# A nanobody against the helical face of RefZ

The surface that this nanobody covers on RefZ, the forespore capture DNA-binding protein of Bacillales, is built mostly from helices. An aromatic patch lies beside a group of acidic side chains, with lysines and an arginine nearby.

Target sequence: MRKNSKAAIIDAAIYLFNTKGFNGTSVRDIAARADVNAANISYYFQNKNGLLENCFTVFFESYLKELEKGFSFLEYGPEYCLNAMVENVLRYQCENIQLTRFILREMTIDSQVVREIMSTYHVKERYMFKKVLEAGIENGEFKKHSVQYSILQLKGLLQMPFLNTHYVTEVLHVQPHEKYFADKYSDEISHWIKGTLCTEQQAHQKMLINI

Starting nanobody sequence: EVQLVESGGGVVQPGGSLRLSCAASGFTLSENHMYWYRQAAGIERELIASIRRSGLTFYVKSVKGRFTISRDNSENTMYLQMNSLRAEDTGLYYCAKASSGVGPFLAGRPEALDYWGQGTLVTVSS

The two are predicted to dock like this:
């Protein structure tokens, strides 16, 4: 049994938005699935767009919290820190896979809610990635490179398993919902970090010997 | 029953080398992320190095380039080769794992790990 109506409404909205689409889902549909009065939806969210904005806020607040946990390892070194950041957000995305799929799909639409997310949450995300990458360049762990393009590549790696679900699951036979996916895929991103971003002597020395 | 047993600690002069061992039983070491921690007197345990199930290794800044993790899967044993030892490397060295075997990088915090060895003492002094 759900603890409160607000959470129940959000869960119902995520399910219906993923199965019927945003435009194909009514407030009445959401109320029926959440087993609440439609007036509760108006009280908490005003309308369907307000509910959408709340879904974005819930996702990105949690996403940034996980990213910040990883960022707290910067004192351990940029490579370790970057891997912690990547794994934390990947695990969050996998644990919240339906919300993640919905949010990332909706982020492709140029809307006012997306622009607000950019100015509030993505700027903070960029700051953290930029700081780690620049620290690694300064201390010689990372090659000199375009920080902006490296962030773009990292974002692509993190998001792709959740954007084109049919291609990922049906064509590639990759299952983001499976228990070990986050661990396995974070190791793939770790290989990319080590091979692409890390300096040759660091990457070569660590992989040298152990076959 | 999961057990971890460290060995190979001892007294060494600055600049010296030691090789630590972590013998594992009750689980397959190569199917798990494994961690080395150390604890100096009066200080919290700190992560120093880790090896992922995939074989990828990670080191904190203070030991990078001096310490090397390896493992021998036929012996179910992990190693820590410690070169160019310094006085600040003195402490108890532990190996550890999470109960799931695939803990996150947040396991750089000791409270995230469920199984620990008893530790092996490394003393670096003249």
């Amino acid at each position: 049994m759900r603890k409160n109506s607000k959470a129940a409404i959000i869960d119902a909205a995520i399910y219906l938005f993923n199965t019927k689409g945003f435009n194909g889902t009514s407030v009445r549909d959401i109320a029926a699935r959440a087993d609440v009065n439609a007036a509760n939806i108006s009280y908490y969210f005003q309308n369907k767009n307000g509910l959408l904005e709340n879904c974005f806020t819930v996702f990105f607040e949690s996403y940034l919290k996980e990213l910040e946990k990883g960022f707290s390892f910067l004192e351990y070194g940029p490579e370790y820190c970057l891997n912690a950041m990547v794994e934390n957000v990947l695990r969050y995305q996998c644990e919240n896979i339906q919300l993640t799929r919905f949010i990332l799909r909706e982020m492709t639409i140029d809307s006012q809610v997306v622009r607000e997310i950019m100015s509030t949450y993505h700027v903070k995300e960029r700051y953290m990635f930029k700081k780690v990458l620049e620290a690694g360049i300064e201390n010689g762990e990372f090659k000199k490179h375009s920080v902006q393009y490296s962030i773009l590549q990292l974002k692509g790696l993190l998001q792709m398993p959740f954007l084109n679900t049919h291609y990922v699951t049906e064509v590639l036979h990759v299952q983001p919902h499976e228990k070990y996916f986050a661990d396995k895929y974070s190791d793939e991103i770790s290989h990319w970090i080590k091979g692409t971003l890390c300096t040759e002597q660091q990457a070569h020395q660590k992989m040298l010997i152990n076959i | 029953e999961v057990q971890l047993v460290e060995s190979g600690g001892g007294v060494v002069q600055p600049g010296g080398s030691l090789r630590l061992s972590c013998a594992a039983s009750g689980f397959t070491l190569s199917e798990n992320h494994m961690y080395w921690y150390r604890q100096a007197a009066g200080i919290e345990r700190e992560l120093i190095a880790s090896i992922r199930r995939s074989g990828l290794t990670f080191y904190v800044k203070s030991v990078k380039g001096r310490f090397t993790i390896s493992r021998d899967n036929s012996e179910n044993t992990m190693y820590l080769q410690m070169n160019s030892l310094r006085a600040e490397d003195t402490g108890l060295y532990y190996c550890a794992k999470a109960s799931s075997g695939v803990g996150p990088f947040l396991a750089g915090r000791p409270e995230a790990l469920d199984y620990w060895g008893q530790g092996t003492l490394v003393t670096v002094s003249s």

Numbering is sequential along each chain and follows no antibody scheme. At the start, the binder's CDR2 reaches target Glu87, Asp183 and Asp187, its CDR3 lies along the stretch from target Lys69 to Arg91, and its framework rests against target Tyr76 and Tyr80. All structures and effects on binding are computed rather than measured, with each verdict drawn from a predicted interface.

## The CDR2 and CDR3 contacts

The starting design serves as the current lead. Thr57Leu replaces a CDR2 threonine that only grazes target Lys194. Predicted binding strength for this variant is far lower than for the lead. The leucine meets target Met207, but the nanobody shifts, and binder Lys64 loses its salt bridge to target Glu141 while binder Phe105 leaves target Tyr80. The new hydrophobic contact probably comes at the price of a poorer overall fit.

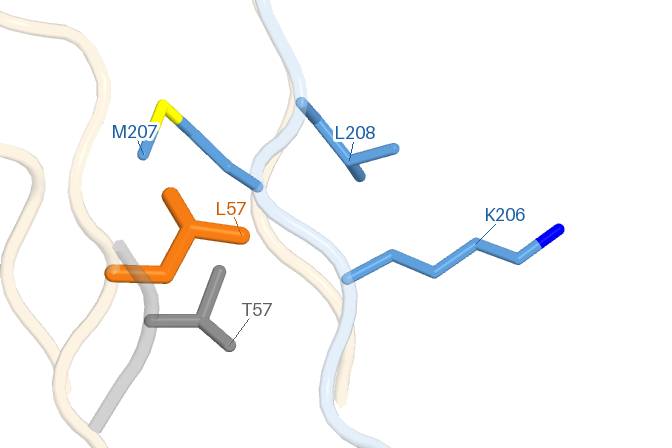
Thr57Leu, with the old side chain in gray, the new one in orange, and target Lys206, Met207 and Leu208 in blue. Throughout, dashed lines are the polar contacts of just the one model drawn; the description keeps to bonds found in a majority of the models.

Pro104Arg alters a CDR3 proline that rests against target Glu87 and Arg91. With this substitution, modelled binding weakens. The arginine merely brushes Glu87, and binder Phe105 and Leu106 lose contact with target Tyr80 and Phe73, respectively. A positive charge may sit poorly beside Arg91 and disturb the loop.

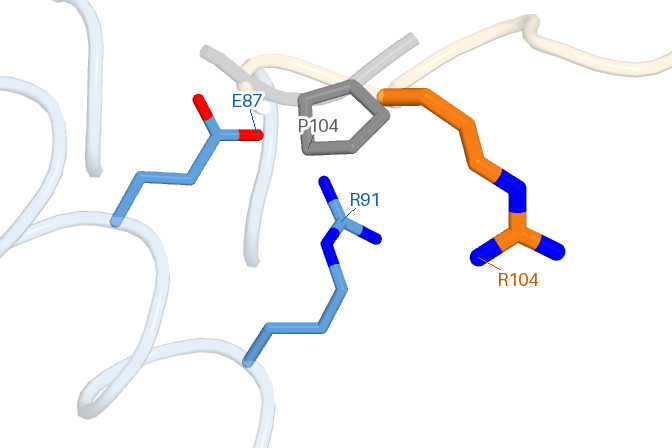
Pro104Arg beside target Glu87 and Arg91.

Arg52Tyr exchanges a CDR2 arginine that forms salt bridges with target Glu87, Asp183 and Asp187. The expected effect is much weaker binding. No reliable pose emerges, so new contacts cannot be assigned. A neutral ring presumably cannot stand in for a cation among clustered carboxylates.

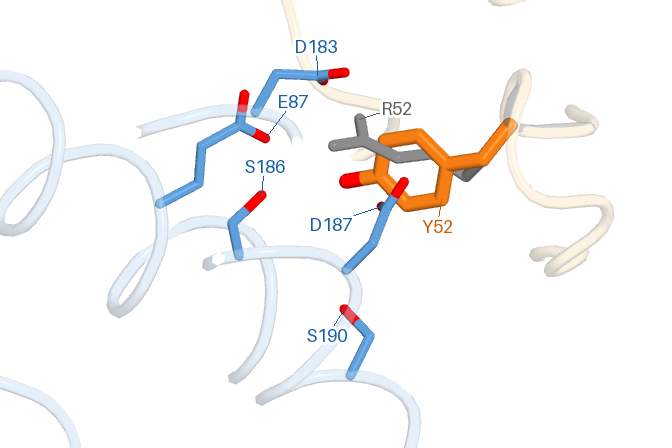
Arg52Tyr laid onto the earlier design's pose, with target Glu87, Asp183, Ser186, Asp187 and Ser190.

Leu106Glu changes a CDR3 leucine lying against target Lys69, Phe73 and Asn88. Computed binding strength is higher than for the starting design, and this variant becomes the current lead. The glutamate stays against Asn88 and forms a salt bridge with Lys69, although it also approaches the like charge of target Glu66. On balance, this partly polar site appears to suit a carboxylate better than a hydrocarbon.

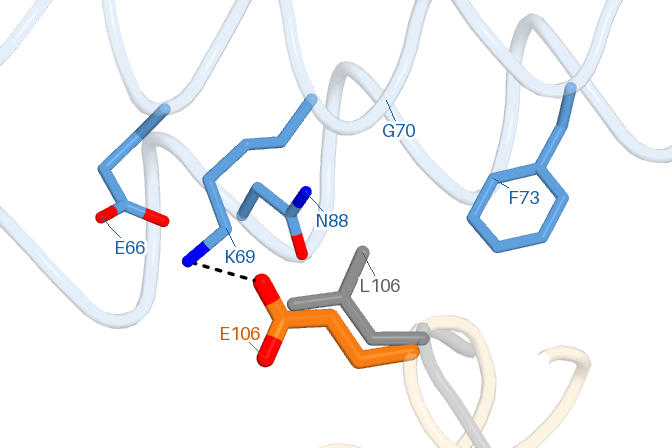
Leu106Glu among target Glu66, Lys69, Gly70, Phe73 and Asn88.

## Rings and turns in the binding loops

Phe58Gln replaces a CDR2 ring that contacts target Tyr80, Asn83, Ser190 and Lys194 in the current lead. With glutamine here, predicted binding weakens. Of those contacts only Tyr80 remains, and binder Arg53 loses its salt bridge to target Asp183. A flexible amide probably covers this surface less well than a broad ring.

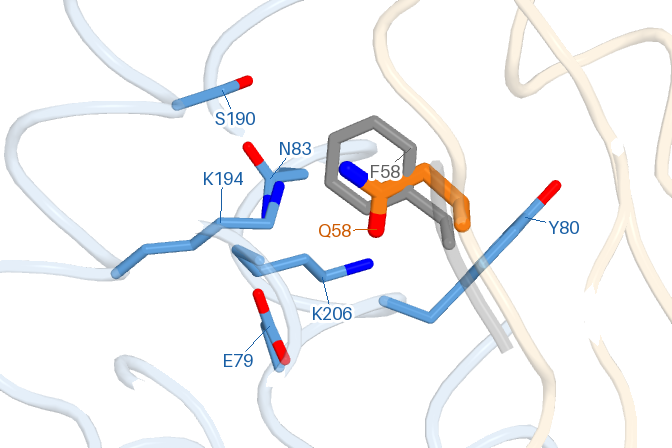
Phe58Gln with target Glu79, Tyr80, Asn83, Ser190, Lys194 and Lys206.

Gly55Ile/Gly101Asp changes a CDR2 glycine with no persistent target contact and a CDR3 glycine that skims target Arg91. The predicted effect is that binding gets weaker. Binder Ile55 only just reaches target Asn210, and binder Asp101 remains at the margin of Arg91 without forming a salt bridge. These contacts do not explain the decline, and neither substitution can be singled out.

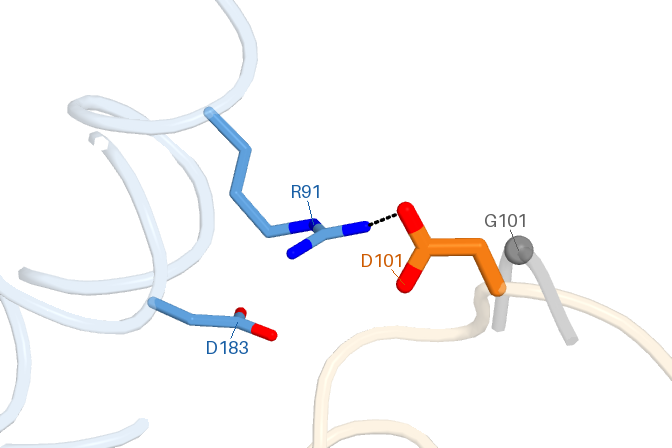
Gly101Asp near target Arg91 and Asp183.

Pro104Ser/Arg109Ile alters two CDR3 residues. The proline lies against target Glu87, while the arginine leans on target Phe73 and hydrogen-bonds to target Ser72 and the Lys69 backbone. Modelled binding strength is far lower than for the current lead, and the nanobody cannot be placed with confidence. Lost hydrogen bonds, a looser loop or both could be responsible.

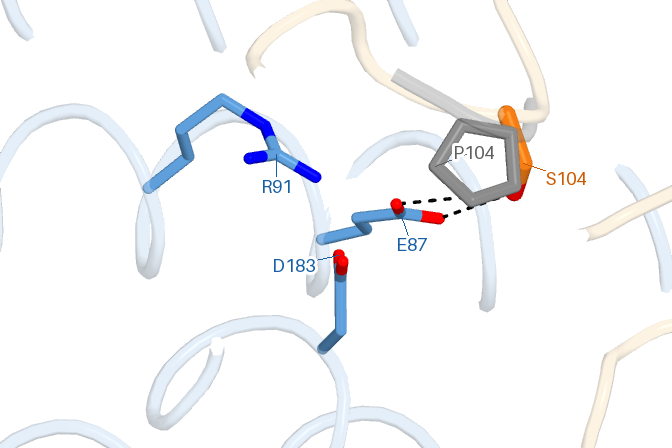
Pro104Ser with target Glu87, Arg91 and Asp183.

Gly108Ile adds a side chain where the CDR3 backbone hydrogen-bonds to target Tyr76. With it, computed binding weakens sharply. The isoleucine presses against target Tyr76 and Tyr80, but the hydrogen bond disappears, the pose moves, and binder Leu47 is parted from Tyr76. Glycine likely allows a close approach that a branched side chain obstructs.

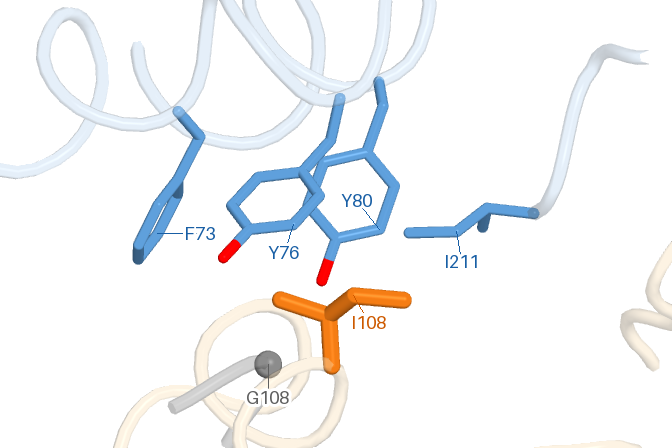
Gly108Ile with target Phe73, Tyr76, Tyr80 and Ile211.

Gly103Pro replaces a CDR3 glycine in faint contact with target Glu87 and Arg91. The expected effect is stronger binding, and Pro103 joins Glu106 in the current lead. The proline settles against Arg91. Binder Leu56 gains contact with target His191 and binder Glu106 with target Phe73, while binder Phe58 leaves target Tyr80. Added packing or a stiffer backbone may help, at least in this version of the loop.

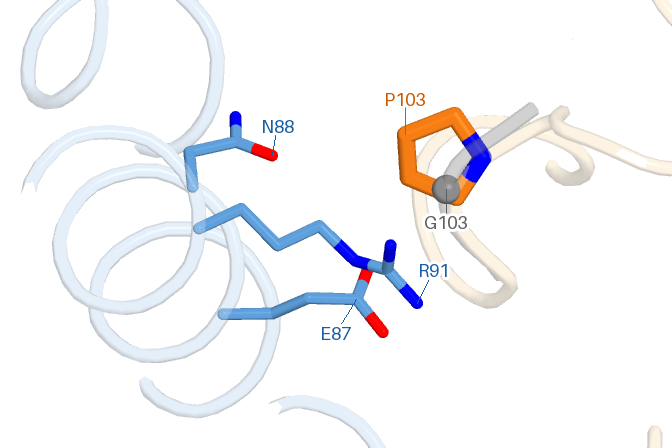
Gly103Pro beside target Glu87, Asn88 and Arg91.

## In and around the acidic cluster

Arg52Leu replaces the binder arginine that pairs with target Glu87, Asp183 and Asp187. Predicted binding strength is far below that of the current lead. The leucine lies against target Tyr80 in a shifted pose. Binder His33 and Ser50 find new hydrogen bonds, but the salt bridges are gone and binder Leu47 leaves target Tyr76 and Tyr80. As with tyrosine, loss of the positive charge is the likely cause.

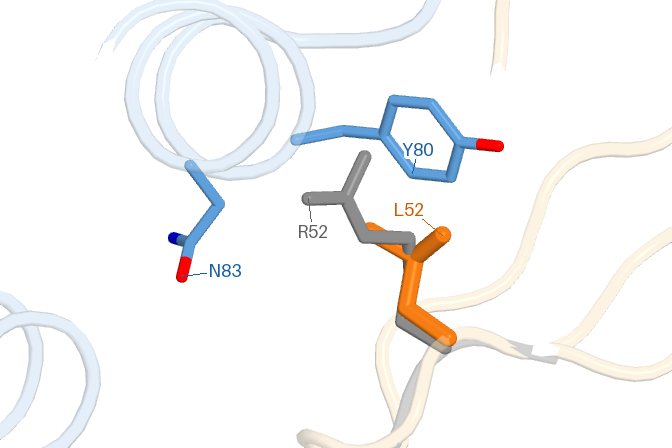
Arg52Leu with the old binder laid onto the new pose, beside target Tyr80 and Asn83.

Glu106Tyr changes the binder glutamate, which now touches target Phe73 and Asn88 and hydrogen-bonds to the latter. With tyrosine, modelled binding weakens greatly. The ring makes only glancing contact with target Phe73 and Glu87, and binder Leu56 comes away from target Asp187 and His191. Taken with the earlier leucine, this suggests that the site values a polar partner such as a carboxylate over hydrophobic bulk.

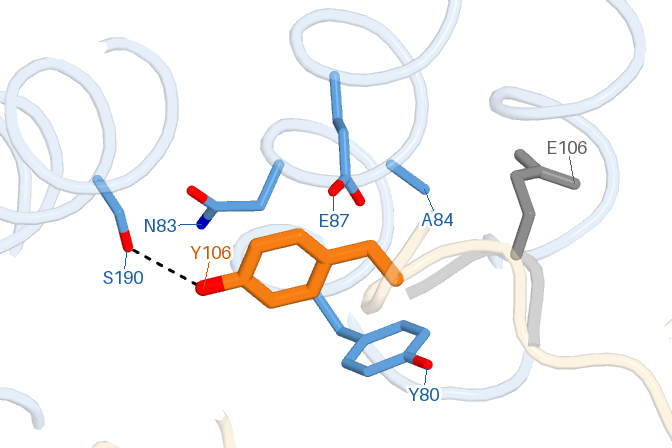
Glu106Tyr with the old binder laid onto the new pose, showing target Tyr80, Asn83, Ala84, Glu87 and Ser190.

Pro104Phe/Ala112Tyr replaces the proline resting on target Glu87 and a CDR3 alanine with no lasting target contact. The computed effect is that binding gets stronger, and both substitutions enter the current lead. Binder Phe104 hydrogen-bonds to Glu87 through its backbone, while Tyr112 still has no regular partner on the target. In CDR2, Arg52 gains a hydrogen bond to the backbone of target Asp183, and Phe58 reaches target Glu79. Neither new ring packs against RefZ, so the benefit may come through loop shape, and it cannot be assigned to either substitution alone.

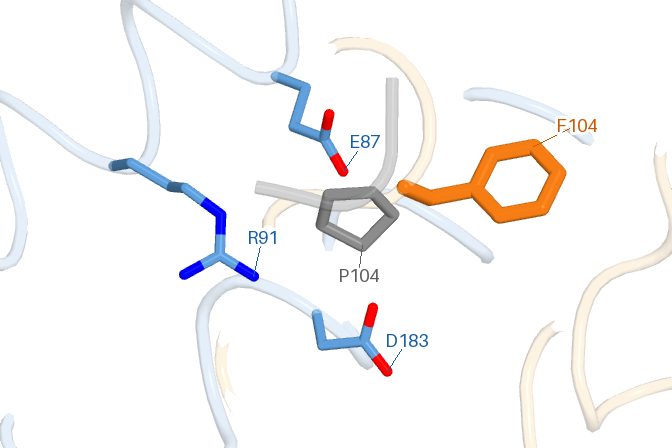
Pro104Phe with target Glu87, Arg91 and Asp183.

## Along the target helix from Tyr80 to Arg91

Ser50Glu changes a small CDR2 residue that lightly touches target Tyr80. Expected binding strength is far lower than for the current lead, and no dependable pose is found. One possibility is that a longer, charged side chain finds neither room nor a compensating charge beside the tyrosine.

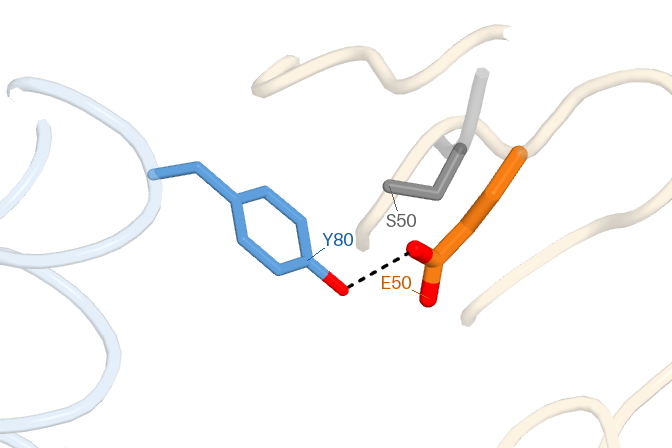
Ser50Glu beside target Tyr80.

Arg52Lys/Phe105Ile alters both CDR2 and CDR3. The arginine currently forms salt bridges with target Asp183 and Asp187. The phenylalanine covers target Tyr80, Asn83, Ala84 and Glu87, and its backbone hydrogen-bonds to Tyr80 and Glu87. With this pair, predicted binding weakens. The lysine bridges Glu87 and Asp187 but misses Asp183, which also loses its hydrogen bond to binder His33. The isoleucine retains much of the packing and adds target Phe73, yet lacks the backbone hydrogen bonds. Keeping charge and hydrophobicity is apparently not enough, though either substitution could account for the loss.

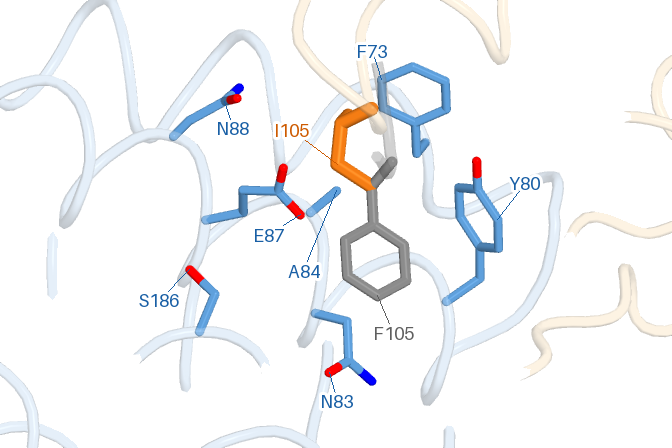
Phe105Ile among target Phe73, Tyr80, Asn83, Ala84, Glu87, Asn88 and Ser186.

Pro103Gly restores glycine where the binder's proline now lies against target Glu87 and Arg91. The modelled effect is that binding stays about the same, and the current lead keeps its proline. The glycine scarcely reaches either residue, but Arg91 gains a hydrogen bond to the backbone of binder Gly101 and a salt bridge to binder Glu106. That glutamate gives up its contact with target Phe73 and its hydrogen bond to target Asn88. With Phe104 and Tyr112 present, the loop seems able to compensate, so the value of proline probably depends on its neighbours.

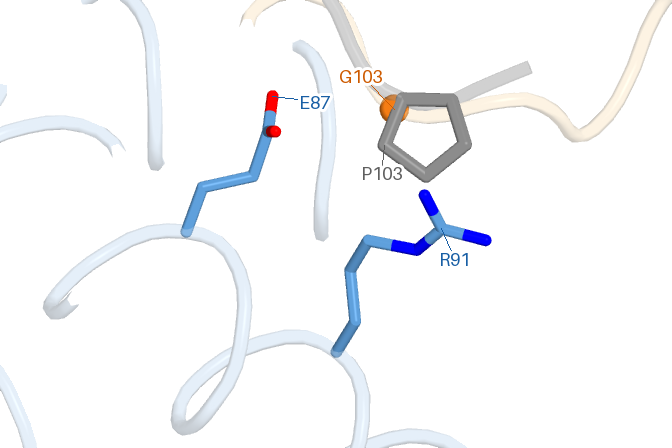
Pro103Gly beside target Glu87 and Arg91.

## The interface as a whole

The best design overall is Gly103Pro/Pro104Phe/Leu106Glu/Ala112Tyr. It is predicted to bind far better than the starting nanobody, and its interface is modelled with confidence.

Final nanobody sequence: EVQLVESGGGVVQPGGSLRLSCAASGFTLSENHMYWYRQAAGIERELIASIRRSGLTFYVKSVKGRFTISRDNSENTMYLQMNSLRAEDTGLYYCAKASSGVPFFEAGRPEYLDYWGQGTLVTVSS

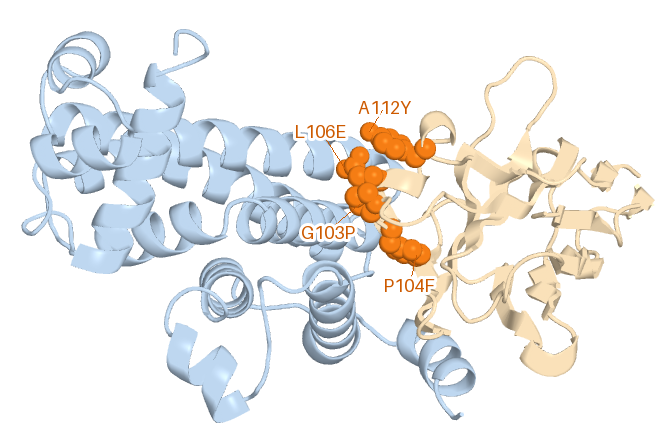
The whole final complex, with the target in pale blue, the binder in pale orange, and side chains that differ from the start as orange spheres.

The predictions favor a binder that meets the target's acidic cluster with positive charge and hydrogen bonds. Binder Arg52 pairs with target Asp183 and Asp187, supported by binder His33, Arg53 and Ser54. Across the target helix bearing Tyr80 and Asn83, the favored arrangement uses the binder rings Phe58 and Phe105, although the evidence for Phe105 rests on its contacts and a double substitution. The framework also contributes, with Leu47, Val60 and Lys61 around target Tyr76 and Lys64 paired with target Glu79 and Glu141.

In CDR3, the predictions favor glutamate at 106 near target Asn88, glycine at 108 against target Tyr76, and Phe104 together with Tyr112. Binder Arg109 keeps its hold on target Ser72 and Phe73, and in this setting position 103 accepts proline or glycine. The changes predicted to be worth avoiding in the binder are a neutral residue at 52, glutamate at 50, glutamine at 58, arginine at 104, tyrosine at 106, and hydrophobic bulk at 57 or 108, where a new local contact comes with a shift of the whole nanobody.